Side-chain substitutions in a nanobody against a bacterial SH3 domain-containing protein

The nanobody studied here covers a mixed surface on a bacterial SH3 domain-containing protein. A strand bearing an exposed isoleucine runs into a loop of small residues around a proline, and beside them lies the end of the chain, with a glutamate and several aromatic side chains. All structures and binding effects described here are computed, and none has been measured.

Target sequence: MSRYALLGLGVAASVLVAQAMPATAQRTGRCIVSDPTGTRLNVRNAPQGDVIGRLRNGTEVRIIDTARDHKGQPWAYVGYWRGGRIGWVFREFISCY

Starting nanobody sequence: QVQLQESGGGLVQPGGSLRLSCAASGLISSITTMSWYRQAPGKERELVATTLSISDFIQYADSVKGRFTISRDNAKNTVSLQMNSLKPEDTAVYYCNLIEVVNRRGRRYWGQGTQVTVSS

Folding the sequences together gives this model.
Amino acid sequence: MSRYALLGLGVAASVLVAQAMPATAQRTGRCIVSDPTGTRLNVRNAPQGDVIGRLRNGTEVRIIDTARDHKGQPWAYVGYWRGGRIGWVFREFISCY
Amino acid sequence: QVQLQESGGGLVQPGGSLRLSCAASGLISSITTMSWYRQAPGKERELVATTLSISDFIQYADSVKGRFTISRDNAKNTVSLQMNSLKPEDTAVYYCNLIEVVNRRGRRYWGQGTQVTVSS
């Protein structure tokens, strides 16, 4: 749905917008940690980087950015759904609504 | 490799029930996440329910809590979704999704989908 809004035409013209809605209100990016190993999901300082923390299954997060590591594995930079930034996690171990 | 086959969809009246089933074949690991997603016409696919093979973790979308129950049979590598008190808003194609962990990597697989239509 929002894919077309990424056309990059955006927004040179925030002035053009009739909609003054905050950008964050448009996202449907609520996700949960669902690590199939049953353990806590490692949080890292970079894709394949050092572990800096862990998240429990069921923790609600949002994806802020994505990247792939040198082996092509997908990673997501996440923050708490209604909170601050956390770090990088395996993309496949989160499930998004 | 891994293949997922959904079944159990159909046409049902509001307030009715359906039970979906998804059987996985070709797995080489017992460590999995199995989930149901759904996609209504003109909408993005959304998570409905998820469960893990090696723990009691279960999560539901808010819109289905109390009406839907996910369960799994690890011996048969099958996940089911009992759908009660169905509403027209539940009309969608329902997809089974599996993540299999092999060598510390997740591999994601999707089924072909099964149609659920709730209509009077």
């Amino acid at each position: 749905m929002s894919r077309y809004a990424l056309l990059g035409l955006g927004v040179a013209a925030s002035v053009l917008v009739a909609q003054a809605m905050p950008a964050t209100a448009q996202r449907t990016g609520r996700c949960i940690v669902s690590d199939p190993t049953g353990t806590r999901l490692n949080v890292r300082n970079a894709p394949q980087g050092d572990v800096i923390g862990r998240l429990r299954n069921g923790t609600e997060v949002r994806i802020i950015d994505t990247a792939r590591d040198h082996k092509g594995q997908p990673w997501a930079y996440v923050g708490y759904w209604r909170g601050g930034r956390i770090g990088w996690v395996f993309r496949e171990f989160i499930s998004c609504y | 490799q891994v293949q997922l086959q959904e079944s159990g969809g159909g046409l049902v009246q509001p307030g009715g029930s359906l039970r979906l089933s998804c059987a996985a074949s070709g797995l080489i690991s017992s460590i999995t996440t199995m989930s149901w997603y759904r996609q209504a016409p003109g909408k993005e696919r959304e998570l409905v329910a998820t469960t893990l093979s090696i723990s009691d973790f279960i999560q539901y979308a808010d819109s289905v809590k109390g009406r839907f129950t996910i369960s799994r049979d690890n011996a048969k590598n099958t996940v089911s979704l009992q759908m009660n008190s169905l509403k027209p808003e539940d009309t969608a194609v329902y997809y089974c999704n599996l993540i299999e962990v092999v060598n510390r990597r997740g591999r994601r697989y999707w089924g072909q989908g099964t149609q659920v239509t709730v209509s009077s």

Residues are numbered sequentially along each chain, without an antibody numbering scheme. At the start, the binder's I31 and T33 (CDR1) and L52 and I54 (CDR2) rest on the target loop from D35 to G38. Binder F57 lies against target N57 and G58, and Q59 against target I32. The framework reaches target R30, I32 and Y97, while CDR3 meets target P36, Q73, E92 and F93. Each trial alters the baseline, meaning the best binder so far.

The first trial, Q59->L in CDR2, is expected to reduce affinity sharply. The glutamine packs against target I32, and leucine might seem a natural partner for that hydrophobic residue, yet the variant cannot be placed reliably on the target. No contacts are therefore available to explain the loss.

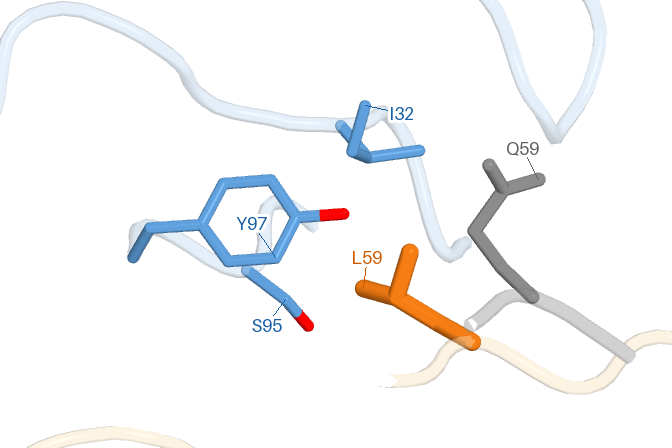
Q59->L near target I32, S95 and Y97, with the old side chain gray, the new one orange and target residues blue. The close-ups each come from a single predicted structure, whose polar contacts are dashed; only those that persist from model to model count as bonds in the text.

Combining T32->N in CDR1 with T50->F in CDR2 gives a predicted loss. The threonines only graze target P36 and I32, respectively. Their larger replacements leave the binding arrangement uncertain, and the effect cannot be assigned to either one.

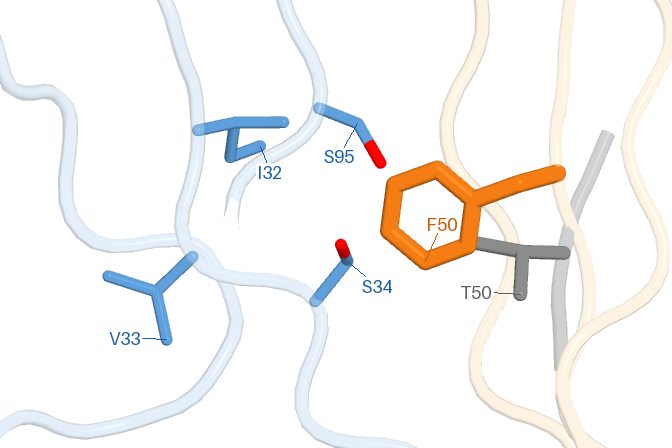
T50->F with target I32, V33, S34 and S95.

L52->G, also in CDR2, is predicted to diminish binding. Leucine covers target D35 and P36, whereas the glycine variant yields no dependable model of the complex. Removing the side chain probably takes away nonpolar cover for the proline ring and may also loosen the binder's backbone.

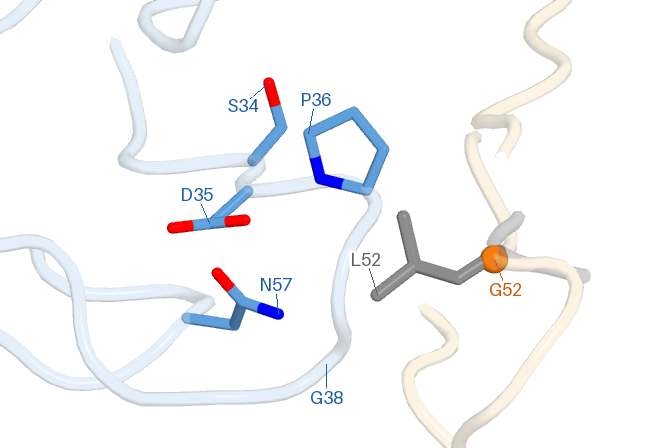
L52->G with target S34, D35, P36, G38 and N57.

With Q59->N, the nanobody is less likely to bind, by the model. Asparagine keeps the amide but is one carbon shorter than the glutamine that touches target I32. Its position remains unresolved, so the cause is unclear, and the starting design stays as the baseline.

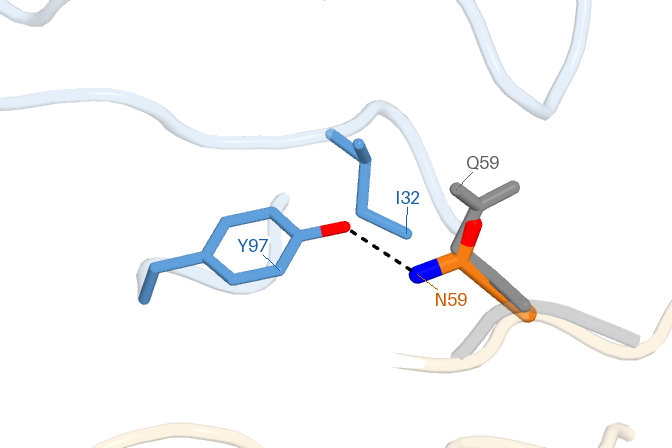
Q59->N with target I32 and Y97.

The next trial pairs T33->K with L52->I and brings a large predicted gain. Threonine simply rests on target P36, but lysine packs along target S34 and hydrogen-bonds to that serine and to the backbone of S34 and E92. Its long, flexible chain plausibly delivers a charged donor to oxygens that threonine cannot reach. Isoleucine keeps the contact with target P36 and gives up D35. The whole binder shifts, so that its R105 forms a salt bridge with target D69 and its I31 leaves the target loop. The two substitutions share the credit and both enter the baseline.

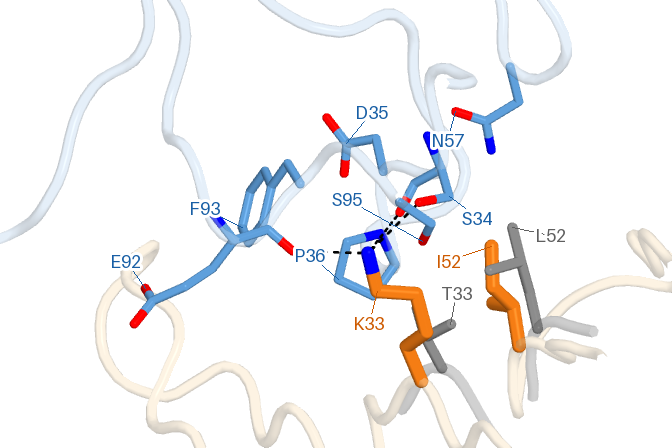
T33->K and L52->I with target S34, D35, P36, N57, E92, F93 and S95.

I99->L in CDR3 is expected to reduce affinity substantially. Isoleucine packs against target E92, and leucine touches F93 as well. Elsewhere, binder R108 gains a salt bridge to target E92, but R105 loses its hold on target D69 and Q73. Moving the branch point of one side chain may be enough to unsettle CDR3, despite the added contacts.

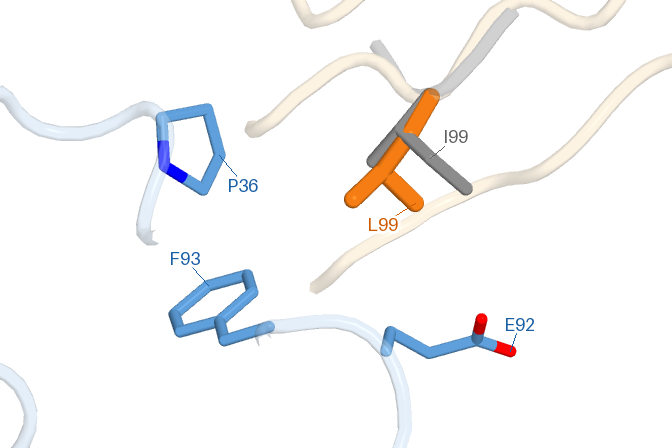
I99->L with target P36, E92 and F93, the old binder laid onto the new pose.

A large predicted loss follows from G106->N with R108->Y, both in CDR3. Asparagine hydrogen-bonds to target E92, which glycine only brushes. Tyrosine retains the arginine's packing on E92 without placing a positive charge near target R91. Both changes look reasonable locally, but binder R105 again parts from target D69 and Q73, which may outweigh them.

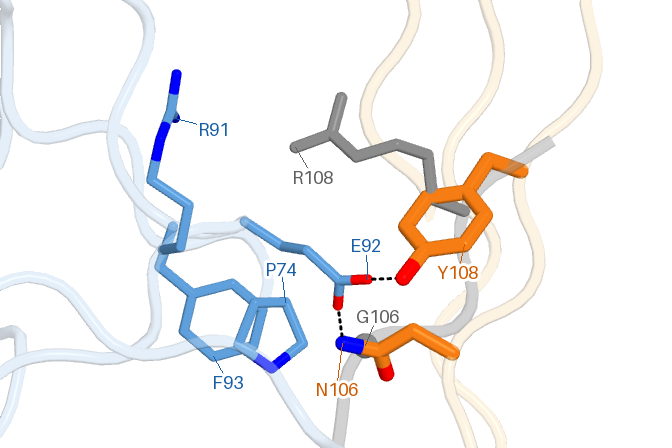
G106->N and R108->Y with target P74, R91, E92 and F93.

T50->F, now alone and on the baseline containing K33 and I52, is predicted to boost binding. Threonine scarcely reaches target I32 and S95, while the phenyl ring packs against both and against S34, apparently filling spare room at the interface. Binder L47 also meets target C96, although Q59 loses a hydrogen bond to target Y97. F50 is carried forward, and its earlier appearance in a losing pair shows how much the surrounding sequence can matter.

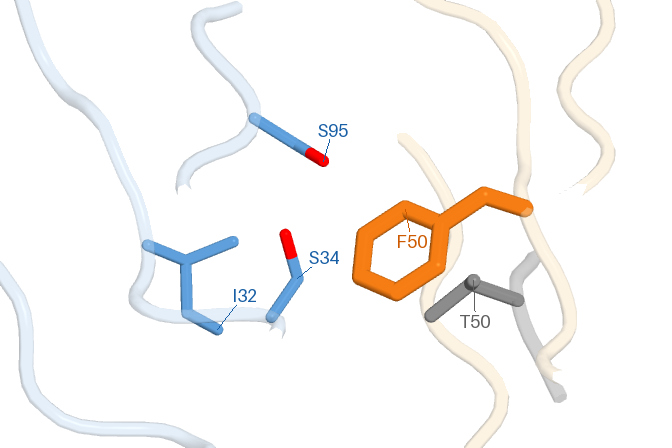
T50->F with target I32, S34 and S95.

Together, K33->T and I54->G make the nanobody far less likely to bind, by the model. They remove the lysine that hydrogen-bonds to target S34, E92 and S95 and the isoleucine that packs on target T37. No credible placement emerges, and either removal could be responsible.

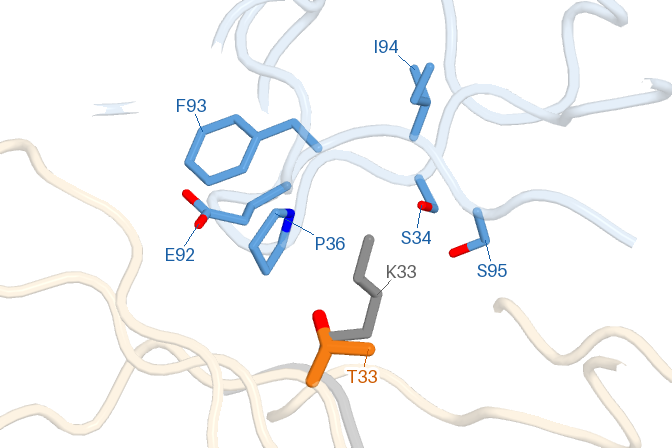
K33->T with target S34, P36, E92, F93, I94 and S95, the variant laid onto the earlier design's pose.

For G106->M, the result is a predicted loss. Unlike the barely engaged glycine, methionine packs on target F90, E92 and F93, and its backbone hydrogen-bonds to target Q73. However, binder F50 and Q59 both lose target I32, and R105 loses target Q73. Making room for a side chain here seems to cost packing elsewhere.

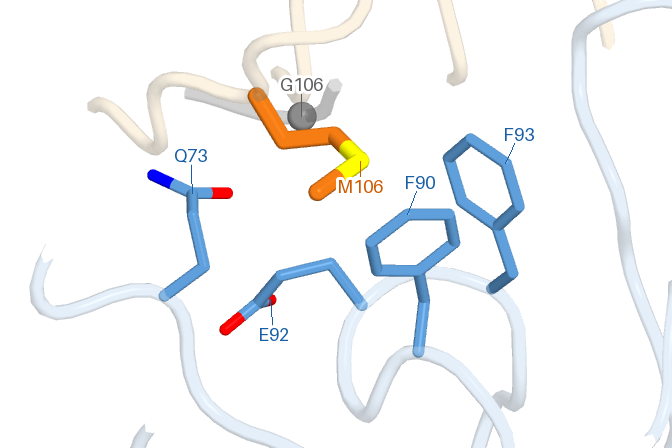
G106->M with target Q73, F90, E92 and F93.

F57->Y in CDR2 with V101->T in CDR3 is predicted to diminish binding greatly. Tyrosine stays on target N57 and hydrogen-bonds to the backbone of G58, but lacks the phenylalanine's packing on S34 and G58. Threonine only skims target P36, T37 and F93, where valine sits snugly. Each substitution introduces a hydroxyl where nonpolar packing may be more useful, though their effects are not separated.

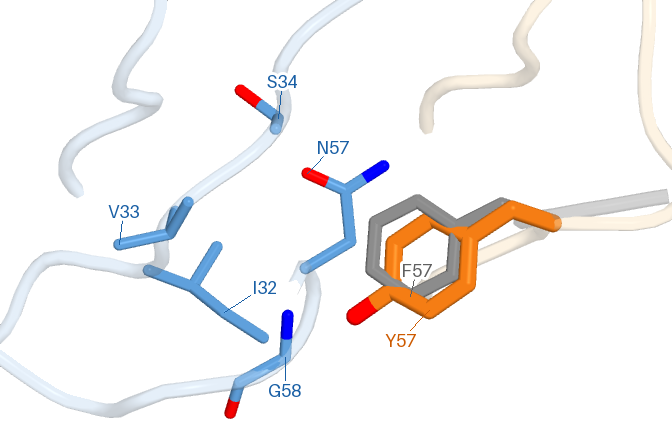
F57->Y with target I32, V33, S34, N57 and G58.

The pair T32->S and F50->Y is expected to reduce affinity markedly. Serine remains as peripheral to target P36 as threonine is. Tyrosine keeps target S34 but loses I32 and S95, and binder L47 slips off target C96. A hydroxyl that fits poorly in the space filled by F50 is the likelier explanation, although the serine may contribute.

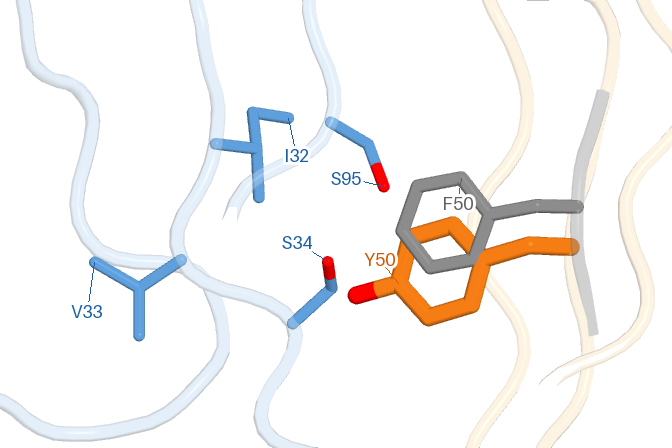
F50->Y with target I32, V33, S34 and S95.

Introducing K33->E with I54->V produces a severe predicted loss, with no trustworthy model of the complex. Glutamate cannot donate the lysine's hydrogen bonds and would bring negative charge toward target E92 and nearby backbone oxygens. Valine also shortens the side chain that rests on target T37, so charge reversal need not be the only cause.

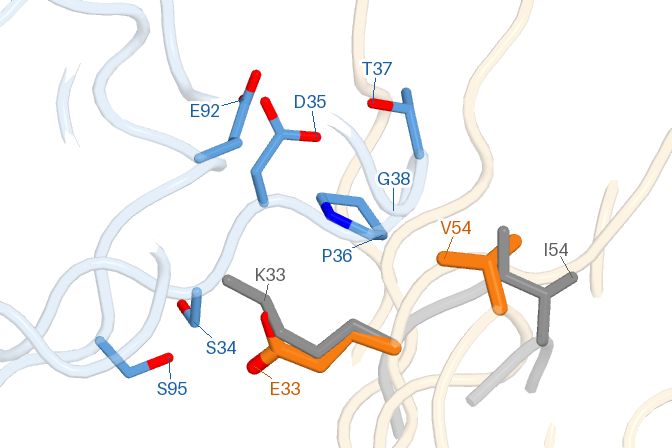
K33->E and I54->V with target S34, D35, P36, T37, G38, E92 and S95, the variant laid onto the earlier design's pose.

With I99->T and G106->A, binding becomes much less likely, by the model. Threonine makes no lasting contact in place of the isoleucine's packing on target E92. Alanine does reach E92, but binder L47 and F57 lose target C96 and S34, respectively. The result agrees with the earlier substitutions at both positions without distinguishing between them.

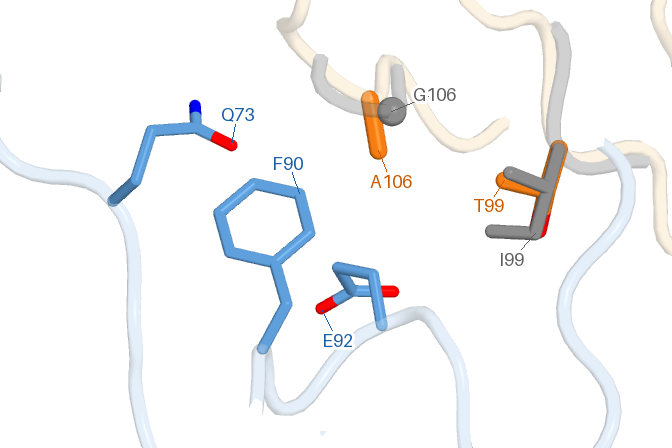
G106->A and I99->T with target Q73, F90 and E92, the old binder laid onto the new pose.

T32->G leaves predicted affinity about the same. Neither residue does more than brush target P36, and neighboring contacts are exchanged, with binder F57 moving from target S34 to I32. The threonine side chain appears to contribute little, and the baseline is unchanged.

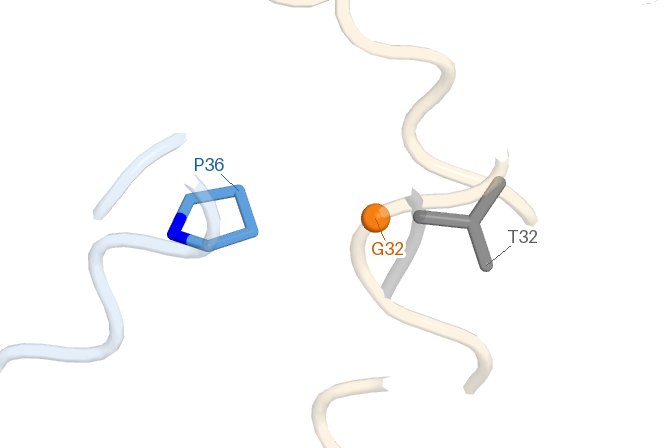
T32->G with target P36, the old binder laid onto the new pose.

Applying K33->A with F50->T is expected to reduce affinity steeply. Alanine touches target P36 but offers none of the lysine's hydrogen bonds, and threonine barely reaches target I32, giving up the ring's broader packing. The binder shifts, and a new backbone hydrogen bond between its L47 and target C96 apparently cannot compensate.

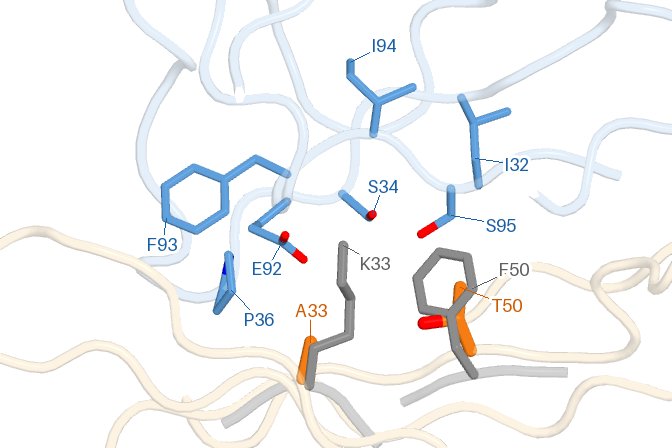
K33->A and F50->T with target I32, S34, P36, E92, F93, I94 and S95.

I52->V with R108->F brings no appreciable predicted change. Valine still packs on target P36, and phenylalanine still packs on target E92 while removing the like charge near R91. Binder R105 and G106 gain polar contacts with target E92, to no net benefit. Both positions seem to tolerate these replacements, but neither is adopted.

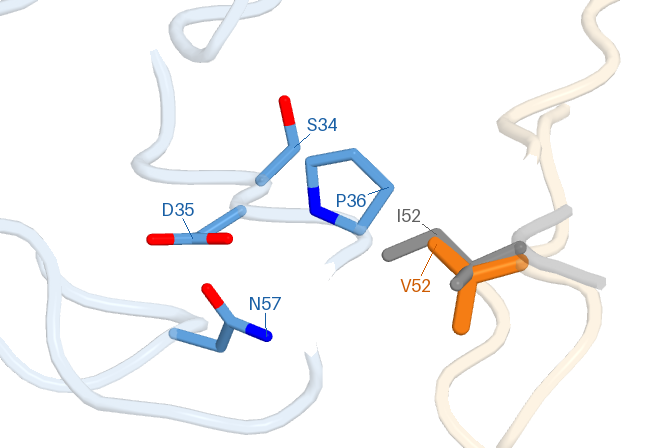
I52->V with target S34, D35, P36 and N57.

Combining T32->N with Q59->N is predicted to boost binding. N32 stays at the fringe of target P36. N59 exchanges the glutamine's contact with target I32 for packing and a hydrogen bond with Y97, the target's terminal residue. The backbone of binder Y60 also bonds to Y97, and binder F57 takes up target I32. These contacts point toward position 59, although the trial does not isolate it. Both substitutions are kept, even though each features in a predicted loss on the starting design.

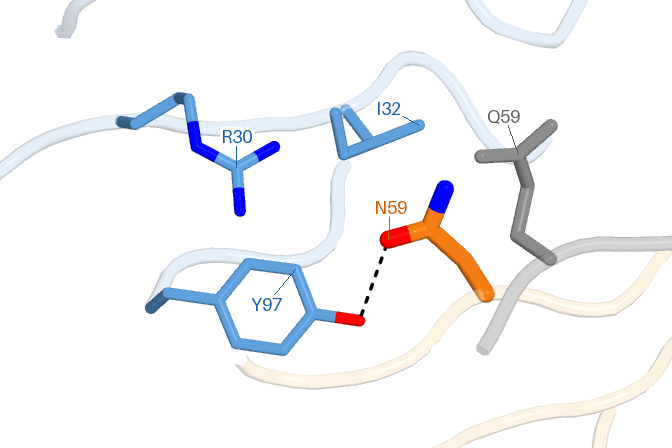
Q59->N with target R30, I32 and Y97.

This design is the best overall. It carries T32->N, T33->K, T50->F, L52->I and Q59->N, and is expected to bind far better than the starting nanobody, through a confidently modelled interface.

Final nanobody sequence: QVQLQESGGGLVQPGGSLRLSCAASGLISSINKMSWYRQAPGKERELVAFTISISDFINYADSVKGRFTISRDNAKNTVSLQMNSLKPEDTAVYYCNLIEVVNRRGRRYWGQGTQVTVSS

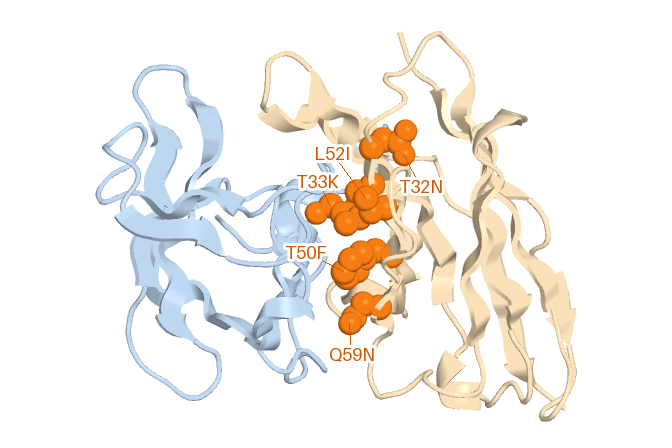
The final complex, with the target pale blue, the binder pale orange and side chains that differ from the start shown as orange spheres.

The predictions favor a binder that combines well-placed hydrogen bonds with close nonpolar packing. At binder position 33 they favor lysine, which reaches target S34, S95 and the backbone of E92, though it is only ever changed alongside another residue. Position 50 suits phenylalanine, spread over target I32, S34 and S95. The target loop from P36 to G38 is best covered by aliphatic side chains at binder positions 52, 54 and 101, with F57 alongside. Once K33, I52 and F50 are present, asparagine at 59, introduced with N32, fits against target Y97. Around the edges, binder E44 pairs with target R3 and R27, D62 with R30, and R105 with D69 and E92, although these salt bridges are not tested directly.

In CDR3, the predictions favor retaining isoleucine at 99 and glycine at 106. They argue against removing the side chain at 52 and, on the evidence of paired substitutions, against short or acidic residues at 33 and added hydroxyls at 50, 57 and 101. Binder positions 32 and 108 appear more permissive. On this surface, a new local contact seems worthwhile chiefly when the rest of the interface can accommodate it.